# Mutating a minibinder against a carboxymuconolactone decarboxylase-like protein

The target is a bacterial carboxymuconolactone decarboxylase-like domain-containing protein.

Target sequence: MNQKMDILICIGTAVGANCIPCFEHLYEKACAAGLTQEEIKGAVALAERVKQGAHMALKACVNELLDEKETLNAGSCDCTAEGTGSCCA

Starting binder sequence: SSSSSDDDIKKILKYIAILTPIVEKADAMLKAAASGGGGDITVEDIIKIAEELLKDAVKDVGADDDDFEKLYNIAKELIEIMAASYSS

Folding the sequences together gives this model.
């Protein structure tokens, strides 16, 4: 792993942690180290993938547990009988 | 060797995922200290706490000692940047 890769990880972590002063400082450091705009945008995109993946995984877990409990306690519209009639109008 | 760019991307993603919650916790501690509610906690104390959190995270994923040293230096740099931004 080289210096450029370390800077990209720093940038990605700054984006992940929502640290604006970190990103501003590291952007200048990245430019001084010779990183291109494409490389910096790539690190930001990777950080956004990490944030989105973690958010989606947690939301899925939360929704399953809450929906499972709500389904057991309250009725819901369930459209499973396509051949016998339509539901969910 | 084999497809190094794909392996590099996966490594960057893994490191960002490990570091982000540690840096977020350090940010919260720095904000508390800056508002005067954190007692006598110093930037060095926060870095030591982050080091301990990183040791636990690296142990859980089975990363090498070289990986730990790199992750620690990254976390320390980020914490120092945050601390500088909060001191006026």
């Amino acid at each position: 792993m080289n210096q450029k890769m370390d800077i990209l990880i720093c940038i990605g972590t700054a984006v992940g942690a929502n640290c604006i002063p970190c990103f501003e400082h590291l952007y200048e450091k990245a430019c001084a180290a010779g990183l291109t705009q494409e490389e910096i945008k790539g690190a930001v995109a990777l950080a956004e993938r990490v944030k989105q993946g973690a958010h989606m995984a947690l939301k899925a877990c939360v929704n399953e547990l809450l929906d499972e409990k709500e389904t057991l306690n309250a009725g819901s519209c369930d459209c499973t009988a396509e051949g016998t009639g339509s539901c969910c109008a | 060797s084999s497809s190094s760019s794909d392996d590099d991307i996966k490594k960057i993603l893994k490191y960002i995922a490990i570091l982000t919650p540690i840096v977020e916790k350090a940010d919260a501690m720095l904000k508390a200290a800056a508002s005067g509610g954190g007692g006598d906690i110093t930037v060095e104390d926060i870095i030591k706490i982050a080091e301990e959190l990183l040791k636990d995270a690296v142990k859980d994923v089975g990363a090498d000692d070289d990986d730990f040293e790199k992750l620690y230096n990254i976390a320390k740099e980020l914490i120092e940047i945050m601390a500088a931004s909060y001191s006026s």

All structures and changes in binding described here are computed predictions, and none has been checked by measurement.

## Design 1: Ala63Val

Engagement of the target by the Ala63Val variant is predicted to intensify relative to the starting binder. Position 63 lies in a binder loop, where neither alanine nor valine keeps contact with the target. Elsewhere, binder Ala17 now meets target Val50, and binder Asp67 meets target Met1, so the benefit is presumably indirect. This design becomes the reference, the best so far, on which further mutations are made and against which they are judged.

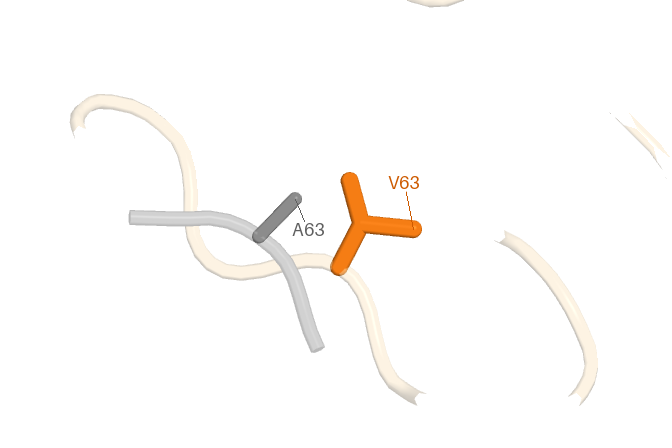
Ala63Val has no target residue near enough to draw; close-ups show the old side chain in gray, the new one in orange and target residues in blue. The close-ups each come from a single predicted structure, whose polar contacts are dashed; the text follows the consensus of the predictions, so the two can differ.

## Design 2: Ile16Leu, Leu19Tyr, Val23Leu and Glu77Ser

With these four mutations, the binder likely ranks far below the reference. In the reference's first helix, Ile16 rests against target Gly12, Ala47 and Val50, Leu19 against target Thr13, and Val23 against target Thr13 and Ala17. Glu77, in the third helix, forms a salt bridge with target Lys29.

The variant cannot be placed reliably on the target, so its contacts are unknown. Reshaping three neighboring side chains while removing a charge pair may spoil the fit, but no single mutation can be blamed.

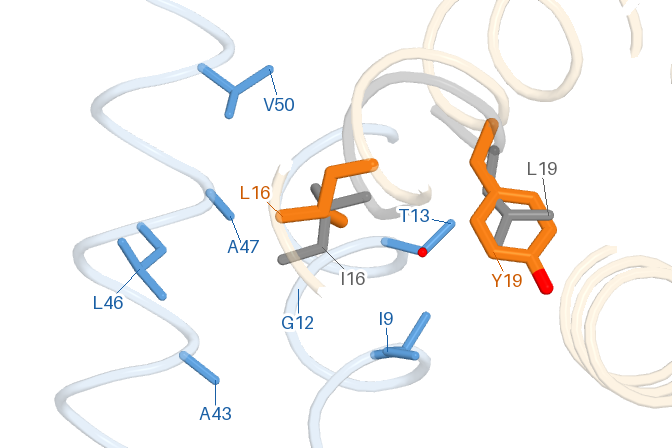
Ile16Leu and Leu19Tyr are shown with target residues including Gly12, Thr13, Ala47 and Val50.

## Design 3: Leu19Ser, Leu71Glu, Glu77Asn and Leu78Val

This variant is predicted to be a worse binder than the reference. Binder Ser19 still touches target Thr13, and Val78 keeps target Thr13 and Cys22 while adding Cys10, but both offer less nonpolar surface than leucine. Asn77 gives up the salt bridge and only grazes target Cys10. Binder position 71 has no lasting contact in either form. Thinner packing and the missing charge pair are plausible causes, and the reference stands.

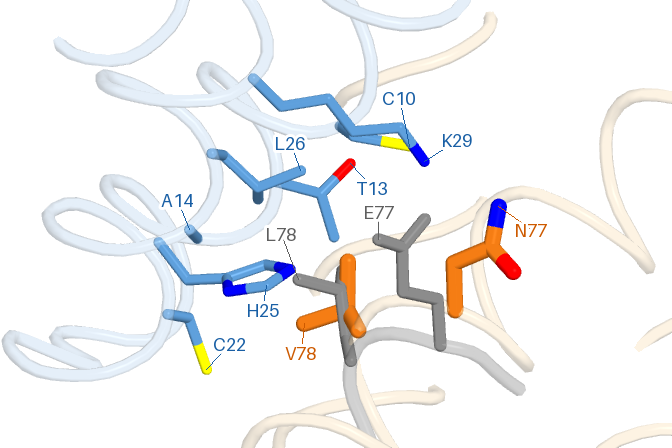
Leu78Val and Glu77Asn appear with target residues including Cys10, Thr13, Cys22 and Lys29.

## Design 4: Ile12Leu, Glu24Asp, Glu77Tyr and Ile81Val

Introduce these four mutations and what you get is a predicted decline in binding. In the first helix, Leu12 keeps isoleucine's partners, target Met5, Leu8, Ile9 and Leu46, while the shorter Asp24 hardly reaches target Ala17. In the third, Tyr77 trades the salt bridge for contact with target Leu26, and Val81 loses target His25. The cost may lie in these shortened or lost contacts. None of the mutations is kept.

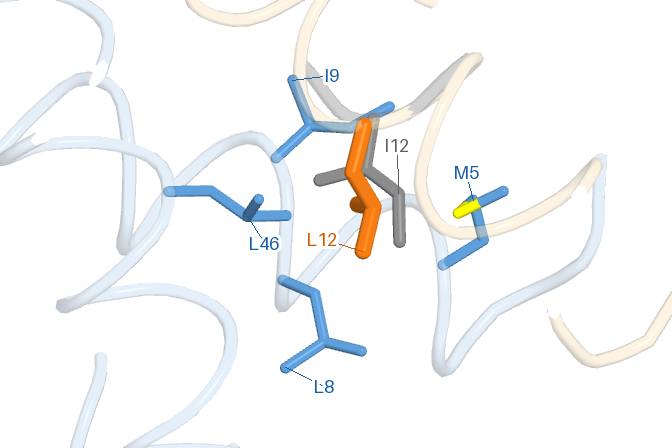
Ile12Leu is drawn with target Met5, Leu8, Ile9 and Leu46.

## Design 5: Ile16His

Engagement of the target by the Ile16His variant is predicted to wane sharply. Isoleucine lies over target Gly12, Ala47 and Val50, where small residues leave room for a nonpolar side chain. With histidine, no trustworthy bound arrangement emerges. A flat, polar ring probably fits this patch poorly and finds little to replace its hydrogen bonds with water. Because the mutation comes alone, it marks binder position 16 as sensitive, and isoleucine stays.

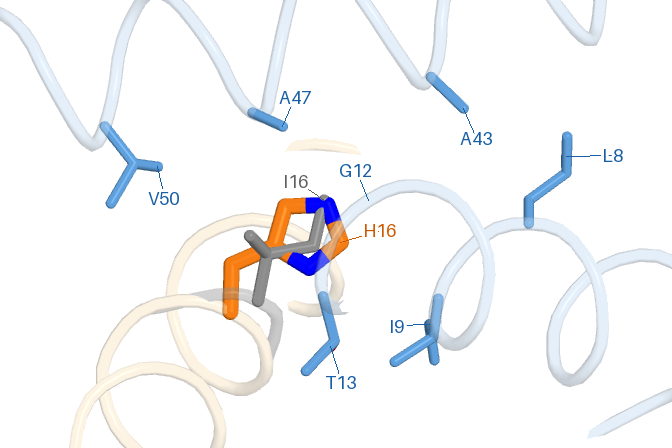
Ile16His is shown among target residues including Ile9, Gly12, Ala47 and Val50.

## Design 6: Leu19Val, Thr20Ile, Lys48Asp and Asp67Glu

With this set, the binder likely ranks below the reference. Binder Val19 still meets target Thr13, and Ile20 adds target Thr13 and Val50 to threonine's contact with Gly16. Glu67 loses aspartate's contact with target Met1, while position 48, in the binder's second helix, remains off the interface. The added contacts evidently do not pay for the other changes, though the cause of the decline is unclear. The set is dropped.

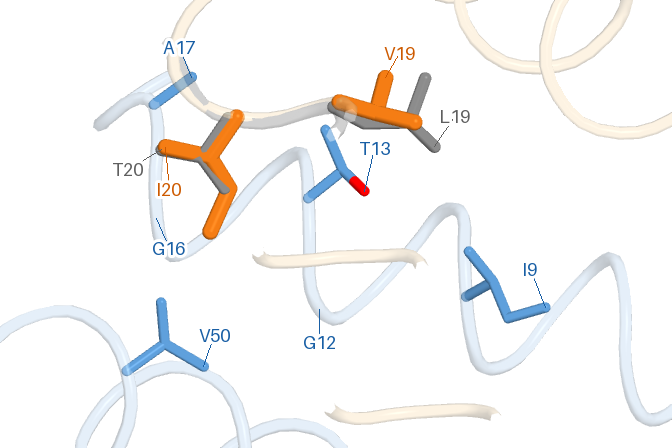
Thr20Ile and Leu19Val appear with target residues including Thr13, Gly16 and Val50.

## Design 7: Leu19Lys, Glu24Leu, Lys70Arg and Glu77Phe

Against this target, the variant is expected to be a much worse binder than the reference. Leu24 keeps the contact with target Ala17, and Arg70 preserves lysine's salt bridge to target Asp6, though not its contact with Met1. Lys19 still meets target Thr13 but brings a charge to a place that held leucine. Phe77 leans on target His25 and Leu26 and cannot form the salt bridge to Lys29. Partly burying one charge while removing another's partner could explain the loss. The reference is unchanged.

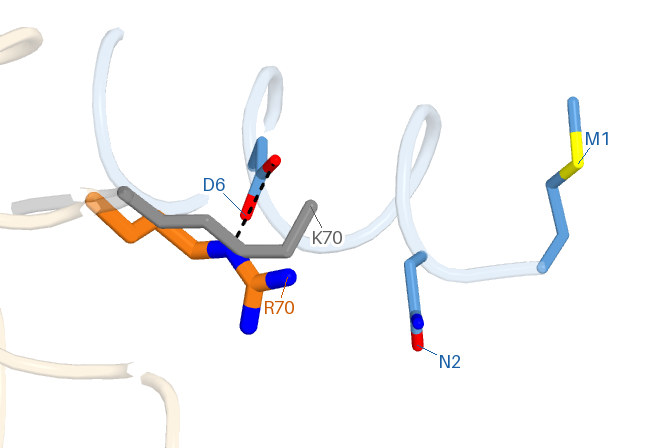
Lys70Arg is drawn with target Met1, Asn2 and Asp6.

## Design 8: Ile9Ser and Glu24Asp

Introduce Ile9Ser and Glu24Asp and you get essentially no shift in predicted binding. Both first-helix side chains shorten: Ser9 only brushes target Leu46, and Asp24 only brushes target Gly16 and Ala17. The firmer contacts they replace therefore seem dispensable, which also suggests that Glu24Asp is not the main problem in design 4. Neither mutation is carried forward.

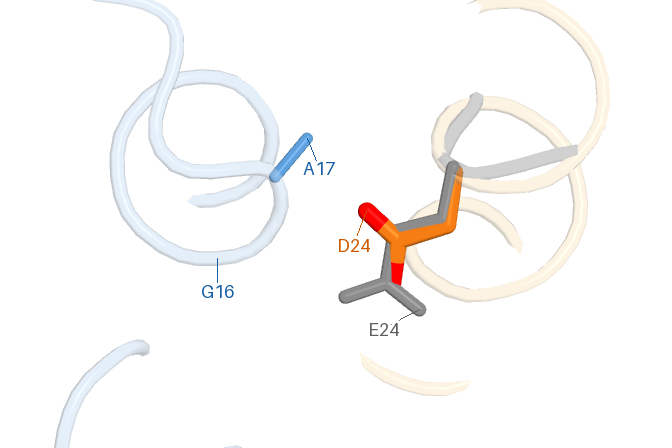
Glu24Asp is shown beside target Gly16 and Ala17.

## Design 9: Thr20Val

Engagement of the target by the Thr20Val variant is predicted to persist about unchanged. Valine has nearly threonine's shape, with a methyl group in place of the hydroxyl. From the first helix it keeps target Gly16 and adds Thr13, while binder Lys11 loses target Met1. The hydroxyl appears unnecessary, but removing it brings no advantage, so Thr20 remains.

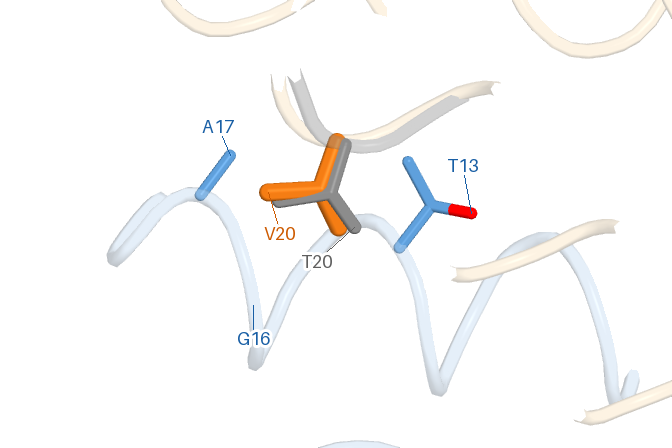
Thr20Val appears with target Thr13, Gly16 and Ala17.

## Design 10: Ile74Phe

With Ile74Phe, the binder likely ranks alongside the reference. Isoleucine in the third helix touches target Ile9 and Cys10, and the aromatic ring extends that footprint to Met1 and Asp6. There seems to be room for a larger nonpolar side chain, but a wider footprint need not mean a better design. Ile74 is retained.

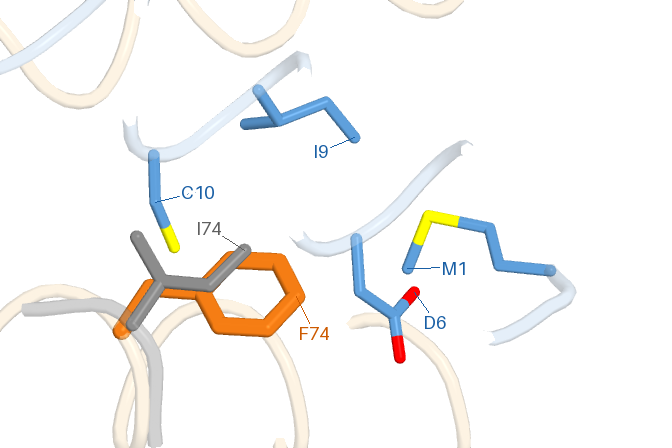
Ile74Phe is drawn with target Met1, Asp6, Ile9 and Cys10.

## Design 11: Ile12Ala, Val58Ala, Lys70Ser and Ser88Gln

This variant is predicted to be a better binder than the reference. Binder Ala12 gives up most of isoleucine's packing and only skims target Ile9 and Leu46. Ser70 replaces the salt bridge to target Asp6 with a hydrogen bond. Binder positions 58, in the second helix, and 88, at the chain's end, make no lasting contact before or after.

Elsewhere, binder Asp67 gains a hydrogen bond to the backbone of target Met1, and Leu78 gains target Cys10 and Ala14, while the first helix loses some packing on target Leu46, Ala47 and Val50. Smaller side chains may let the third helix settle more favorably, although the credit cannot be divided. All four mutations enter the new reference.

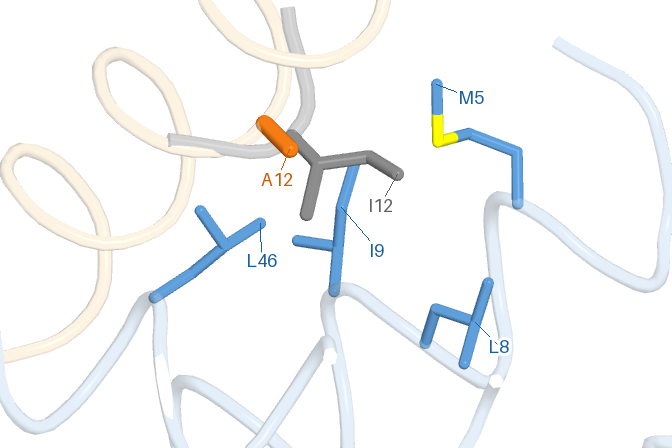
Ile12Ala is shown with target Met5, Leu8, Ile9 and Leu46.

## Design 12: Lys11Asn and Leu78Met

Introduce Lys11Asn and Leu78Met and the result is a decline in computed binding. Asn11, in the first helix, loses lysine's faint contact with target Met1. Met78 keeps target Thr13, Ala14 and Cys22 but loses Cys10. Binder Asp67 also lets go of target Met1, hydrogen bond included. Undoing some of the gains of design 11 may account for the decline, and both mutations are discarded.

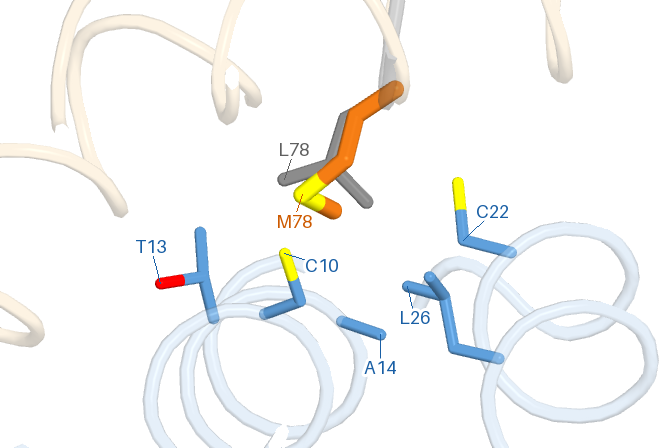
Leu78Met appears with target Cys10, Thr13, Ala14, Cys22 and Leu26.

## Design 13: Met82Gln

Modelled engagement of the target by the Met82Gln variant stays about the same. Methionine, late in the third helix, rests on target Cys19, whereas glutamine makes only glancing contact with Cys19 and Cys22. Tolerance of a polar side chain of similar length suggests that this packing contributes little. The reference keeps Met82.

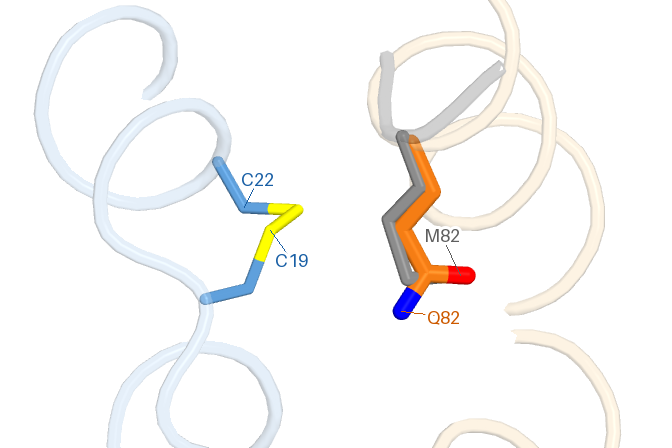
Met82Gln is drawn beside target Cys19 and Cys22.

## Design 14: Ser4Leu and Glu24Met

With Ser4Leu and Glu24Met, the binder likely ranks above the reference. Ser4, in the binder's N-terminal tail, has no stable partner, but leucine reaches target Leu8, and binder Ser2 gains a hydrogen bond to target Glu39. Met24 lies against target Ala17 as glutamate does, now offering an uncharged side chain to the alanine's methyl group. Anchoring the tail, matching that nonpolar surface, or both could supply the gain. This design becomes the reference.

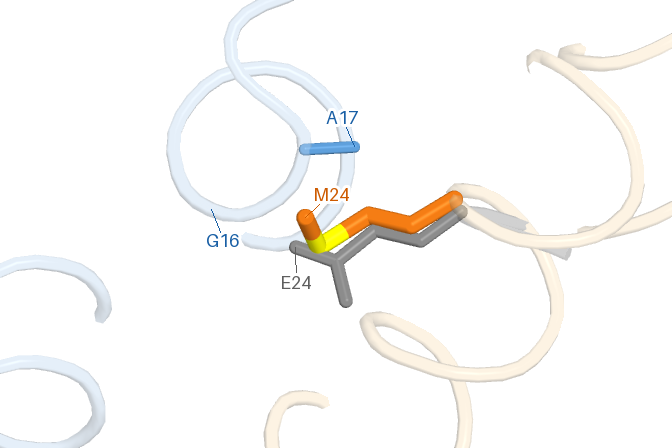
Glu24Met is shown with target Gly16 and Ala17.

## Design 15: Ile9Val and Leu13Met

This variant is expected to be about as good a binder as the reference. Binder Val9, like isoleucine, only just reaches target Leu46 and Arg49. One helical turn along, Met13 keeps leucine's contacts with those same target residues and adds Val50. Both swaps preserve nonpolar character, which may be why they matter little. Neither is adopted.

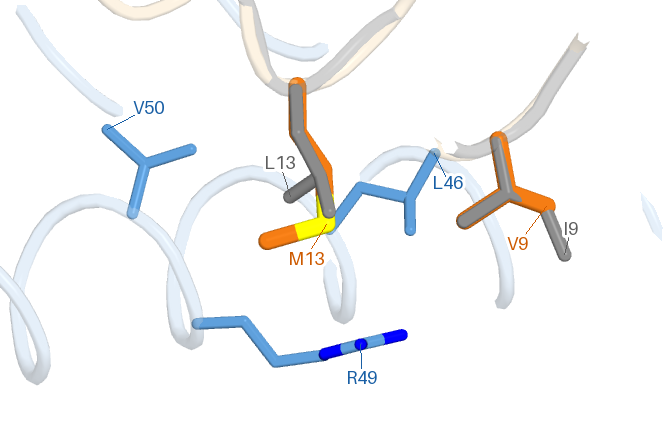
Leu13Met and Ile9Val appear with target Leu46, Arg49 and Val50.

## Design 16: Met82Gln

Introduce Met82Gln into the current reference and predicted binding again shows no real shift. Here methionine sits against both target Cys19 and Cys22, and glutamine touches them lightly, while binder Lys11 gains contact with target Met1. The same outcome in two backgrounds supports reading position 82 as tolerant. The reference stands.

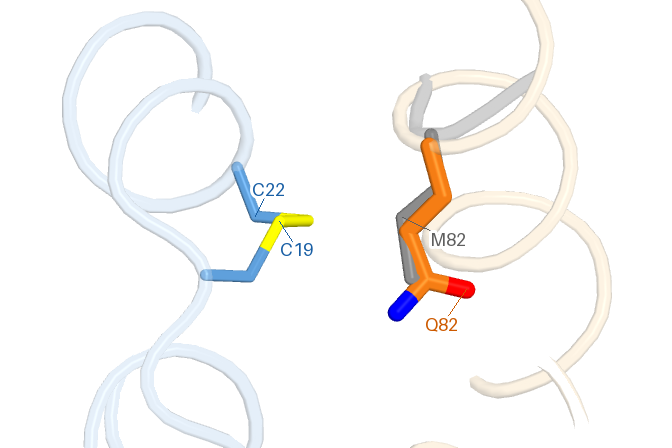
Met82Gln is shown with target Cys19 and Cys22.

## The final design

Design 14 is the best overall and is predicted to bind far better than the starting binder. It carries Ser4Leu, Ile12Ala, Glu24Met, Val58Ala, Ala63Val, Lys70Ser and Ser88Gln.

Final sequence: SSSLSDDDIKKALKYIAILTPIVMKADAMLKAAASGGGGDITVEDIIKIAEELLKDAAKDVGVDDDDFESLYNIAKELIEIMAASYSQ

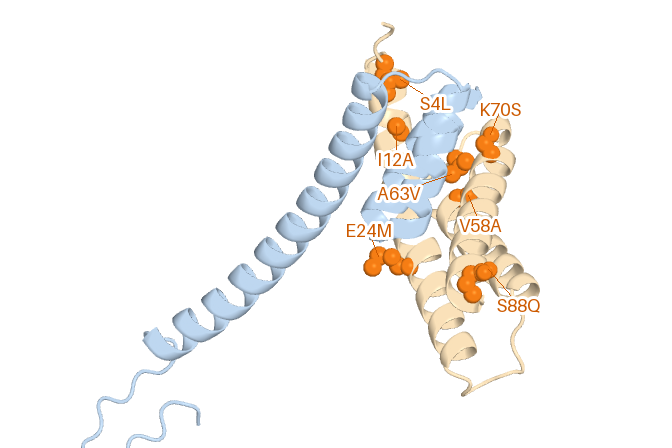
The whole final complex is shown with the target in pale blue, the binder in pale orange and side chains that differ from the start as orange spheres.

## What this target wants from a binder

The predictions favor a largely nonpolar face built from the binder's first and third helices. The clearest preference is at position 16, where isoleucine covers target Ile9, Gly12 and Val50 and histidine is very costly. Binder Leu19 and Val23 continue this aliphatic strip over target Thr13 and Ala17. In the third helix, Ile74, Leu78 and Ile81 cover the surface around target Cys10 and Cys22, while Glu77 pairs with target Lys29. Every design that replaces Leu19 or Glu77 fares worse, so leucine and glutamate are the safer choices, although neither is ever changed alone.

At the edges, the favored combinations pair a small Ala12 with Ser70, and nonpolar Leu4 with Met24, alongside hydrogen bonds from binder Ser2 and Asp67 to target Glu39 and Met1, respectively. Binder positions 9, 13, 20, 74 and 82 each tolerate at least one substitution. The predictions argue against putting a polar ring at position 16, reshaping several central side chains at once, or assuming that more contacts alone will strengthen binding.